Scientist: The target is a TrmB N-terminal domain-containing transcription regulator from Archaeoglobus sulfaticallidus: MFYPYYDFDCDVAITEIRGLLKKKSEVKIVKAKLTVDACINALVSAQRESVKLILHVPQKISDAEAEAFKLLLTMDSLTVASLASLLSCSEAKARKLLQGLTARGLARQVKVGRQIQYEPGVNIPHPSALAGISMLYELKDGEPVGEKLLPPSISVNDAERMLKMIWDVKLSDYRLVYYPYHIWKTYEGGKEGIVAVDALTGNVNDFVSKLLAKTILFH

The starting design is a 67-residue minibinder: MEDKIVEAFRAKLRELGLDPSDVTLEFSLPNYLVIIESPNATREQIREVIKEVSKEFLDEFRELLRQ

Structure prediction before any mutation:
Amino acid sequence: MFYPYYDFDCDVAITEIRGLLKKKSEVKIVKAKLTVDACINALVSAQRESVKLILHVPQKISDAEAEAFKLLLTMDSLTVASLASLLSCSEAKARKLLQGLTARGLARQVKVGRQIQYEPGVNIPHPSALAGISMLYELKDGEPVGEKLLPPSISVNDAERMLKMIWDVKLSDYRLVYYPYHIWKTYEGGKEGIVAVDALTGNVNDFVSKLLAKTILFH
Amino acid sequence: MEDKIVEAFRAKLRELGLDPSDVTLEFSLPNYLVIIESPNATREQIREVIKEVSKEFLDEFRELLRQ
């Protein structure tokens, strides 16, 4: 089975907060190779052993929620008051944004003494630590030949919008890459299952296995 | 190649101390659709056997992708 990914060459503007009091900020431009799962609109990383899931947001977020999320990733911790100050908005609006992120698993509420703080609900590596599929795989030009090609469910623009939720990115190029998986159907106690094996590494991909089980087996 | 894959599955099951029950293989190229029944094996054990066999035959599987 051939599984679709968008593989991007991009420049990422990273805001770094420095110093013991987090008073210093600096913007750096990082060249990165970013990969998006084209079926579910998820950030992934091609690694030596498998394509790993980094971030999946199953529900769309607003532009205001995306801005709050980027600030949360930059600052590592926010209160309602600090987010309201950073966005120049009311505390009522900032609270609503943080509650929306929490409902999606993008933030988590943490109590530090009597103060309620919000932290990132996900761990997103620095873009230089992520690998594009083209770094680990000799790509062949043209369309894959075969009966089991899974077409993309999202557009390049959807993938770009998802990346812009995390970072300020400028795309220089993209490729639609079809990645080979071997599909094993298993029966354990009469229940069907899917095991998707990365055809290039021989390793099981548990996330792709679960996705394809829902799609192929209708269970 | 299919007979070698079946024997590799059986060998790996024996290494786990499991009785190789009826292992049926149905191949749908380029997707190897394999039906594995083992009343004594857990999902994790079957997953590990699949991983080990897939690595053993990795070069053969890569060659199929070039077709």
């Amino acid at each position: 089975m051939f599984y679709p990914y968008y593989d991007f060459d991009c420049d990422v503007a990273i805001t770094e907060i420095r110093g013991l009091l987090k008073k210093k900020s600096e913007v750096k431009i990082v060249k990165a190779k970013l990969t998006v799962d084209a079926c579910i609109n998820a950030l992934v990383s091609a690694q030596r052993e498998s394509v790993k899931l980094i971030l999946h947001v199953p529900q769309k977020i607003s532009d205001a929620e995306a801005e709050a999320f980027k600030l949360l990733l930059t600052m590592d911790s926010l209160t309602v008051a600090s987010l309201a100050s950073l966005l120049s908005c009311s505390e009522a609006k900032a609270r609503k944004l943080l509650q929306g992120l929490t409902a999606r698993g993008l933030a988590r509420q943490v109590k530090v003494g009597r103060q309620i703080q919000y932290e990132p609900g996900v761990n997103i590596p620095h873009p230089s630590a992520l690998a594009g599929i083209s770094m680990l795989y000799e790509l062949k030009d043209g369309e894959p030949v075969g009966e089991k090609l899974l077409p993309p469910s999202i557009s390049v623009n959807d993938a770009e919008r998802m990346l812009k939720m995390i970072w300020d990115v400028k795309l220089s190029d993209y490729r639609l890459v079809y990645y080979p998986y071997h599909i094993w159907k298993t029966y354990e106690g009469g229940k069907e299952g899917i095991v998707a094996v990365d055809a290039l590494t021989g390793n099981v991909n548990d996330f792709v296995s679960k996705l394809l089980a829902k799609t192929i087996l209708f269970h | 190649m299919e007979d070698k894959i079946v024997e590799a599955f059986r060998a790996k099951l024996r290494e786990l101390g499991l009785d190789p029950s009826d292992v049926t293989l149905e191949f749908s190229l380029p997707n190897y659709l394999v039906i594995i029944e083992s009343p004594n094996a857990t999902r994790e054990q079957i997953r590990e056997v699949i991983k080990e066999v897939s690595k053993e035959f990795l070069d053969e599987f890569r060659e199929l992708l070039r077709q």

Where does it sit?

Colleague: Its second strand pairs with the target strand carrying Trp184, Lys185 and Tyr187. Its second helix covers target Trp184, Val195 and the loop around Gly202, with salt bridges to Glu188 and Asp206. Residues numbered above 67 are the target's; the others we discuss are the binder's. All structures and effects come from computation, not from experiment.

Scientist: Does V34L, in the second strand, favour binding or disfavour it?

Colleague: Neither, the predictions suggest. Like valine, leucine rests against Trp184 and shares a backbone hydrogen bond with Lys185. The extra carbon adds no evident contact, and Val34 stays.

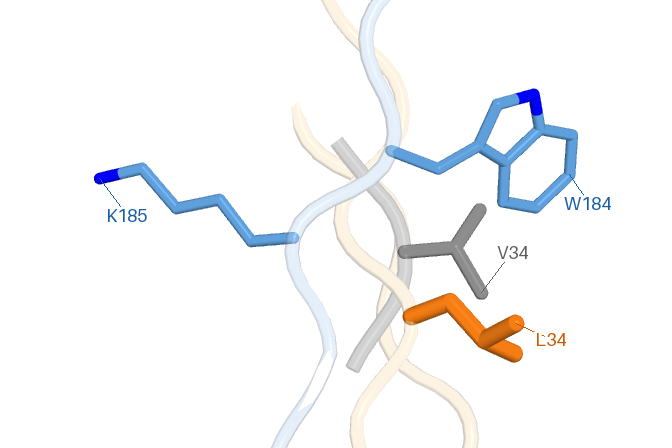
V34L beside target Trp184 and Lys185, with the old side chain gray, the new one orange and target residues blue. Dashes in these pictures mark polar contacts in a single prediction; the discussion ignores those that don't recur across predictions.

Scientist: Does Y32Q, earlier in that strand, make a better or a worse binder?

Colleague: A better one, as modelled, and it becomes the best design so far. Tyrosine only grazes His182 and Ile183, whereas glutamine lies against His182 and hydrogen-bonds to it. Val34 also gains a backbone bond with Ile183, so the slimmer side chain may let the strands pair further.

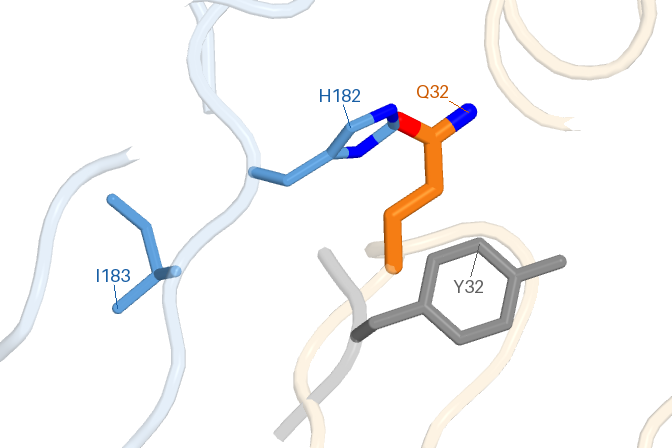
Y32Q with target His182 and Ile183.

Scientist: Comment on I36T in the second strand, together with K51T and L58Q in the second helix.

Colleague: They strongly disfavour predicted binding and are dropped. Beforehand, Ile36 touches Trp184 and pairs with Lys185 and Tyr187, Lys51 meets Val204, and Leu58 meets Thr201. The variant cannot be placed reliably on the target. Lost nonpolar packing is a plausible cause, but no single replacement can be blamed.

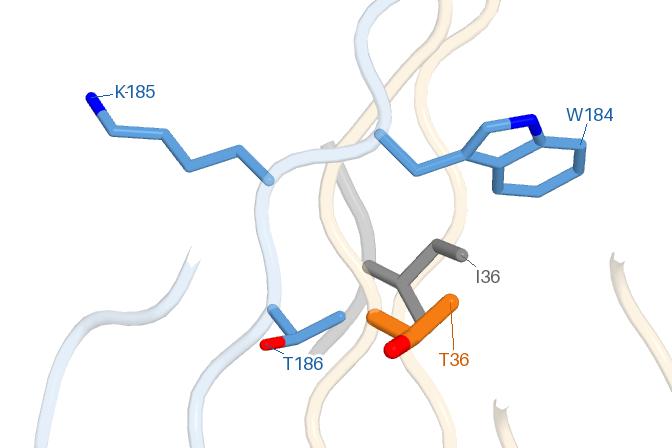
I36T with target Trp184, Lys185 and Thr186.

Scientist: Rank R62F, late in the second helix, against the best design so far.

Colleague: The variant is predicted to bind far more strongly, and takes over. Arginine's hydrogen bond to the Leu200 backbone gives way to packing against Pro180 and Leu200. Leu58 gains Ala199 and Leu200, while Gln32 leaves His182 for Lys148. The benefit could come from removing arginine as much as from adding a ring.

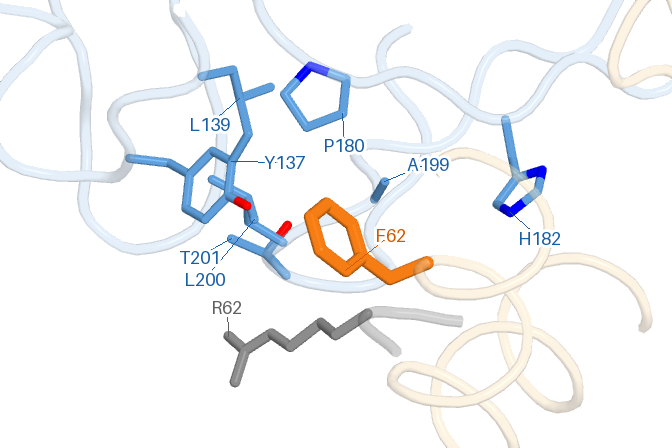
R62F with target residues including Pro180, His182, Ala199 and Leu200.

Scientist: Does neighbouring F61I favour binding or disfavour it?

Colleague: Neither, by prediction, so Phe61 stays. Isoleucine still touches His182 and Trp184, though the backbone hydrogen bond to His182 goes. Changes elsewhere may cancel: Leu25 reaches Trp184, for instance, while Ile36 loses Thr186.

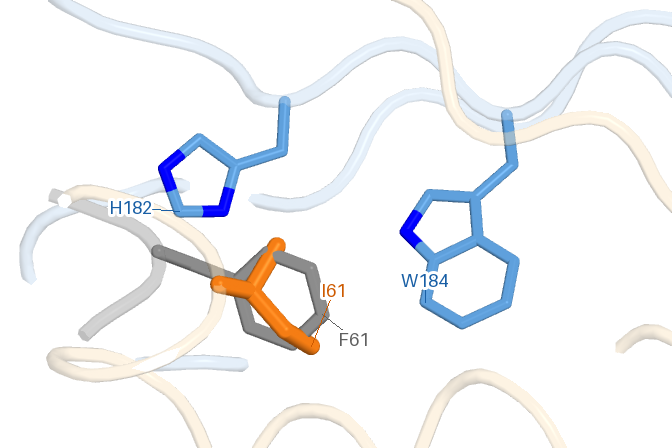
F61I with target His182 and Trp184.

Scientist: Do I36V and F62D together make a better or a worse binder?

Colleague: A better one, computationally, and both carry forward. Valine keeps the strand pairing and Trp184 contact but loses Thr186. Aspartate gives up Pro180 and Leu200 and only brushes His182. Meanwhile Leu25 reaches Trp184, and Gln32 bonds to the backbones of Gly146 and Lys148. The local contacts don't explain the gain, but a ring at 62 is apparently dispensable in this pair.

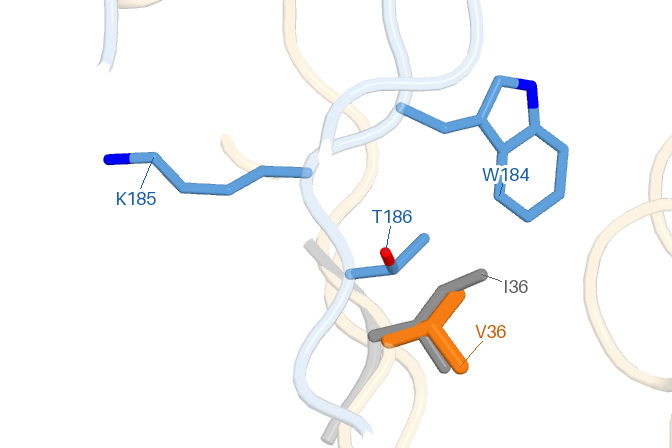
I36V with target Trp184, Lys185 and Thr186.

Scientist: Comment on I46T, K55H and F61I, all along the second helix.

Colleague: Together they favour predicted binding, giving a new best design so far. Thr46 keeps isoleucine's contacts with Thr186 and Glu188 and adds a hydrogen bond to Glu188. His55 bonds to Asn203, as lysine does, and also to the Gly202 backbone. Position 61 shifts from Trp184 to His182. The added hydrogen bonds may suit these polar edges, though their contributions aren't separated.

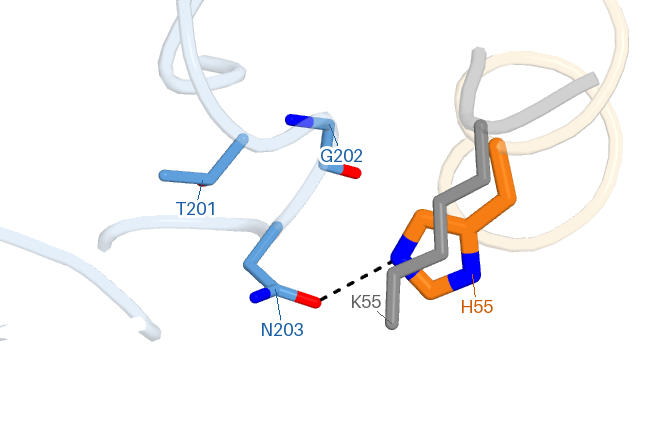
K55H with target Thr201, Gly202 and Asn203.

Scientist: Which binds more strongly, the best design so far or S38A, in the loop after the second strand?

Colleague: They look equivalent in the predictions, and Ser38 stays. Both residues bond to Tyr187 backbone to backbone, which needs no hydroxyl. Arg43 loses its bond to Lys191 at no apparent cost.

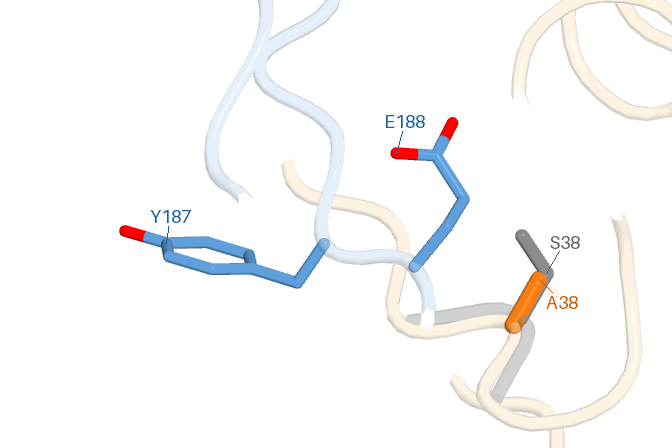
S38A with target Tyr187 and Glu188.

Scientist: Does R43F, early in the second helix, favour binding or disfavour it?

Colleague: Neither, as computed, so arginine remains. Arg43 forms a salt bridge with Glu188 and hydrogen bonds to Thr186 and the backbones of Lys191 and Glu192. Phenylalanine instead lies across Glu188, Gly193, Ile194 and Val195. That packing seems to compensate for the lost polar network.

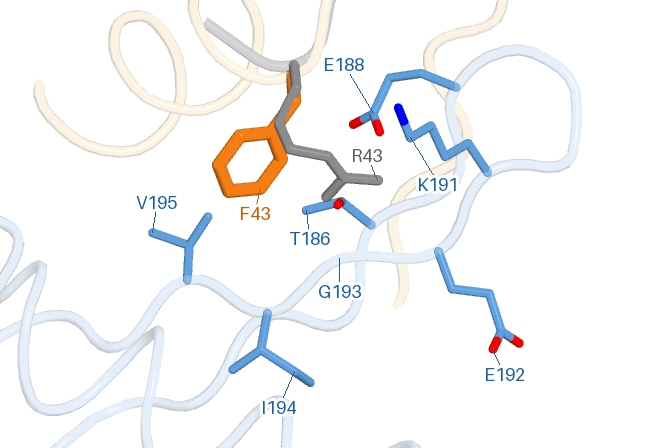
R43F with target Thr186, Glu188 and Lys191 through Val195.

Scientist: Is the binder better or worse with R47K, one turn along?

Colleague: It is expected to stay comparable, and Arg47 is retained. Lysine preserves the salt bridge to Asp206 while leaning on Val195 instead of Val204, so either positive side chain may serve. Arg43 loses its Glu188 salt bridge and Lys191 bond but gains a bond to the Ile194 backbone.

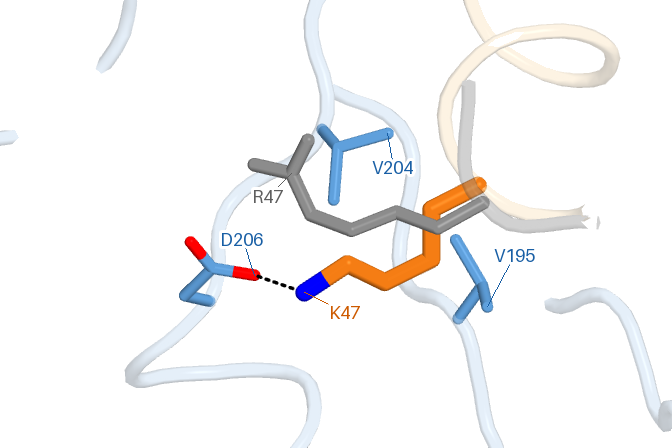
R47K with target Val195, Val204 and Asp206.

Scientist: Comment on whether L33M, in the second strand, favours binding.

Colleague: It neither helps nor harms predicted binding, so Leu33 stays. Methionine keeps leucine's contact with Ile183 and also reaches Ile216. An extra contact need not bring a gain.

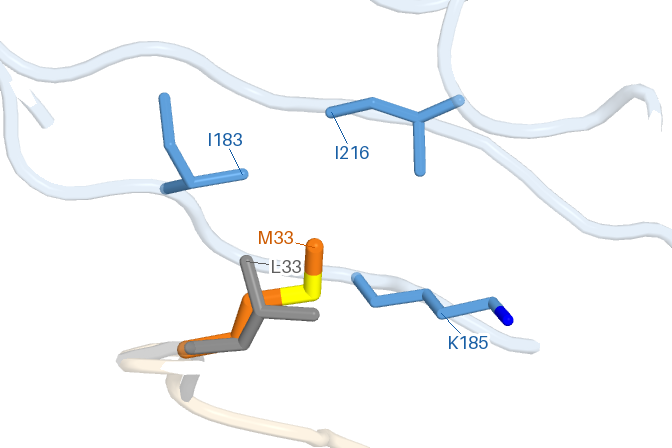
L33M with target Ile183, Lys185 and Ile216.

Scientist: Rank S38F in the loop, plus V53I and I61Y in the second helix, against the best design so far.

Colleague: The existing design is predicted to bind far more strongly, and stands. Phe38 keeps the backbone bond to Tyr187. Position 53 goes from grazing Trp184 to no stable contact, and position 61 moves from His182 to Trp184. Leu25 loses Trp184, and Arg43 loses its Glu188 packing and Lys191 bond. All three side chains grow, so crowding is possible, but the culprit is unclear.

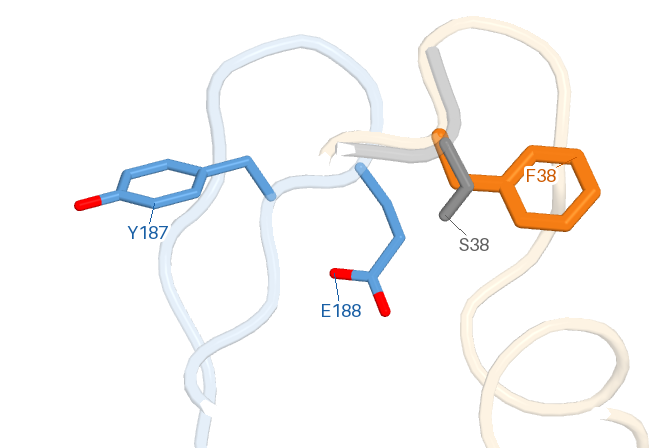
S38F with target Tyr187 and Glu188.

Scientist: Does I50M, midway along the second helix, favour binding or disfavour it?

Colleague: It heavily disfavours modelled binding, so Ile50 stays. Both residues touch Trp184 and Val195, but with methionine, Arg43 loses its hydrogen bonds to Thr186 and Lys191, and Thr46 its bond to Glu188. I infer that compact, branched isoleucine seats the helix in a way the longer methionine cannot.

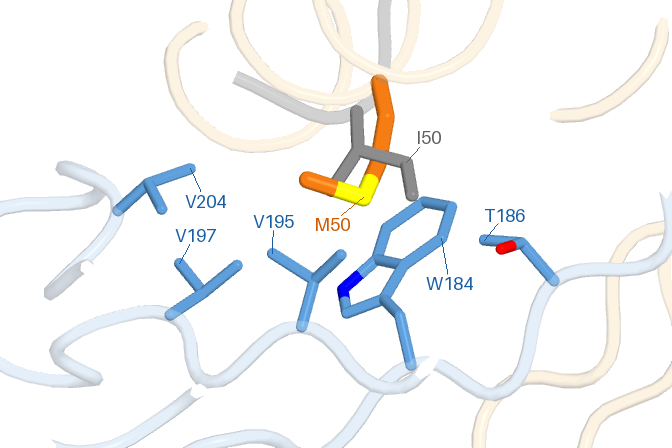
I50M with target residues including Trp184, Thr186 and Val195.

Scientist: Do V36E in the strand and L58S in the helix make a better or a worse binder?

Colleague: A far worse one, by prediction, and neither is kept. Glu36 merely touches Tyr187, losing valine's backbone pairing and its packing against Trp184 and Thr186. Leu58 spans His182, Ala199, Thr201 and Gly202, whereas serine scarcely reaches the first two. The binder shifts, with Leu33 now pairing with Ile183 and Lys185. A charge at a packed position, a hollow left by leucine, or both could be responsible.

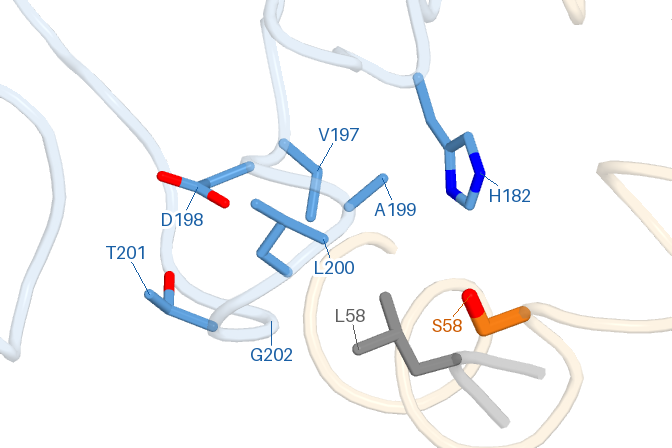
L58S with target His182 and Val197 through Gly202.

Scientist: Comment on Q32M and I35R in the strand, combined with I50M in the helix.

Colleague: They strongly disfavour computed binding and are discarded. Beforehand, Gln32 touches Glu147 and bonds to the Lys148 backbone, Ile35 rests on Tyr187, and Ile50 meets Trp184 and Val195. The variant has no dependable placement to compare. I50M is damaging alone, so the other two replacements cannot be judged.

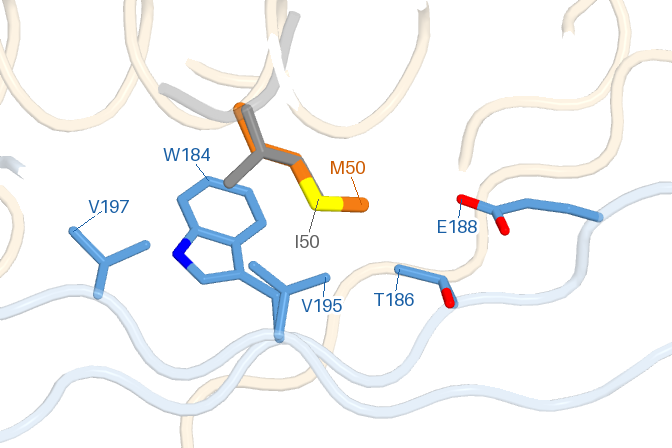
I50M with target residues including Trp184, Glu188 and Val195.

Scientist: Which design comes out best overall?

Colleague: The one carrying Y32Q, I36V, I46T, K55H, F61I and R62D, the last by way of phenylalanine: MEDKIVEAFRAKLRELGLDPSDVTLEFSLPNQLVIVESPNATREQTREVIKEVSHEFLDEIDELLRQ

It is predicted to bind far better than the start, with a confidently modelled interface. Here Asp62 hydrogen-bonds to His182, and Arg66 forms a salt bridge with Glu147.

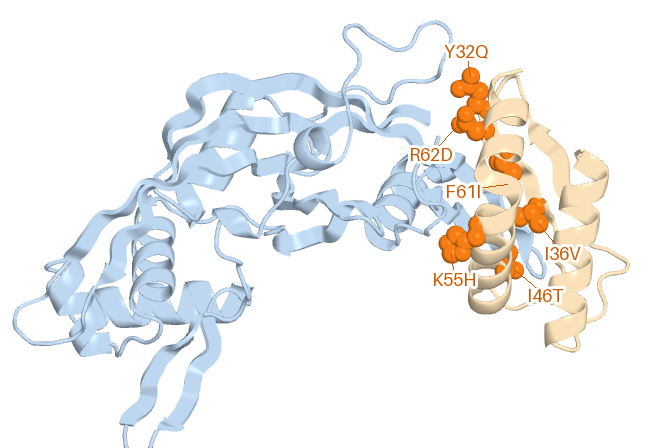
The final complex, with the target pale blue, the binder pale orange and side chains that differ from the start as orange spheres.

Scientist: What does this target want from a binder?

Colleague: The predictions favour a strand paired with target Ile183, Lys185 and Tyr187 through the backbone of binder positions 34, 36 and 38. They favour nonpolar side chains around Trp184, supplied by Phe9, Leu25, Val34, Val36 and Ile50, with Leu58 against the Ala199 to Gly202 loop.

At the edges, they favour hydrogen-bonding residues: glutamine rather than tyrosine at 32 and, within combinations, Thr46, His55 and Asp62. Phenylalanine also does far better than arginine at 62. Position 47 accepts arginine or lysine opposite Asp206, and 43 accepts arginine or phenylalanine.

They argue against methionine at 50, against making 36 and 58 polar together, and against enlarging 38, 53 and 61 at once.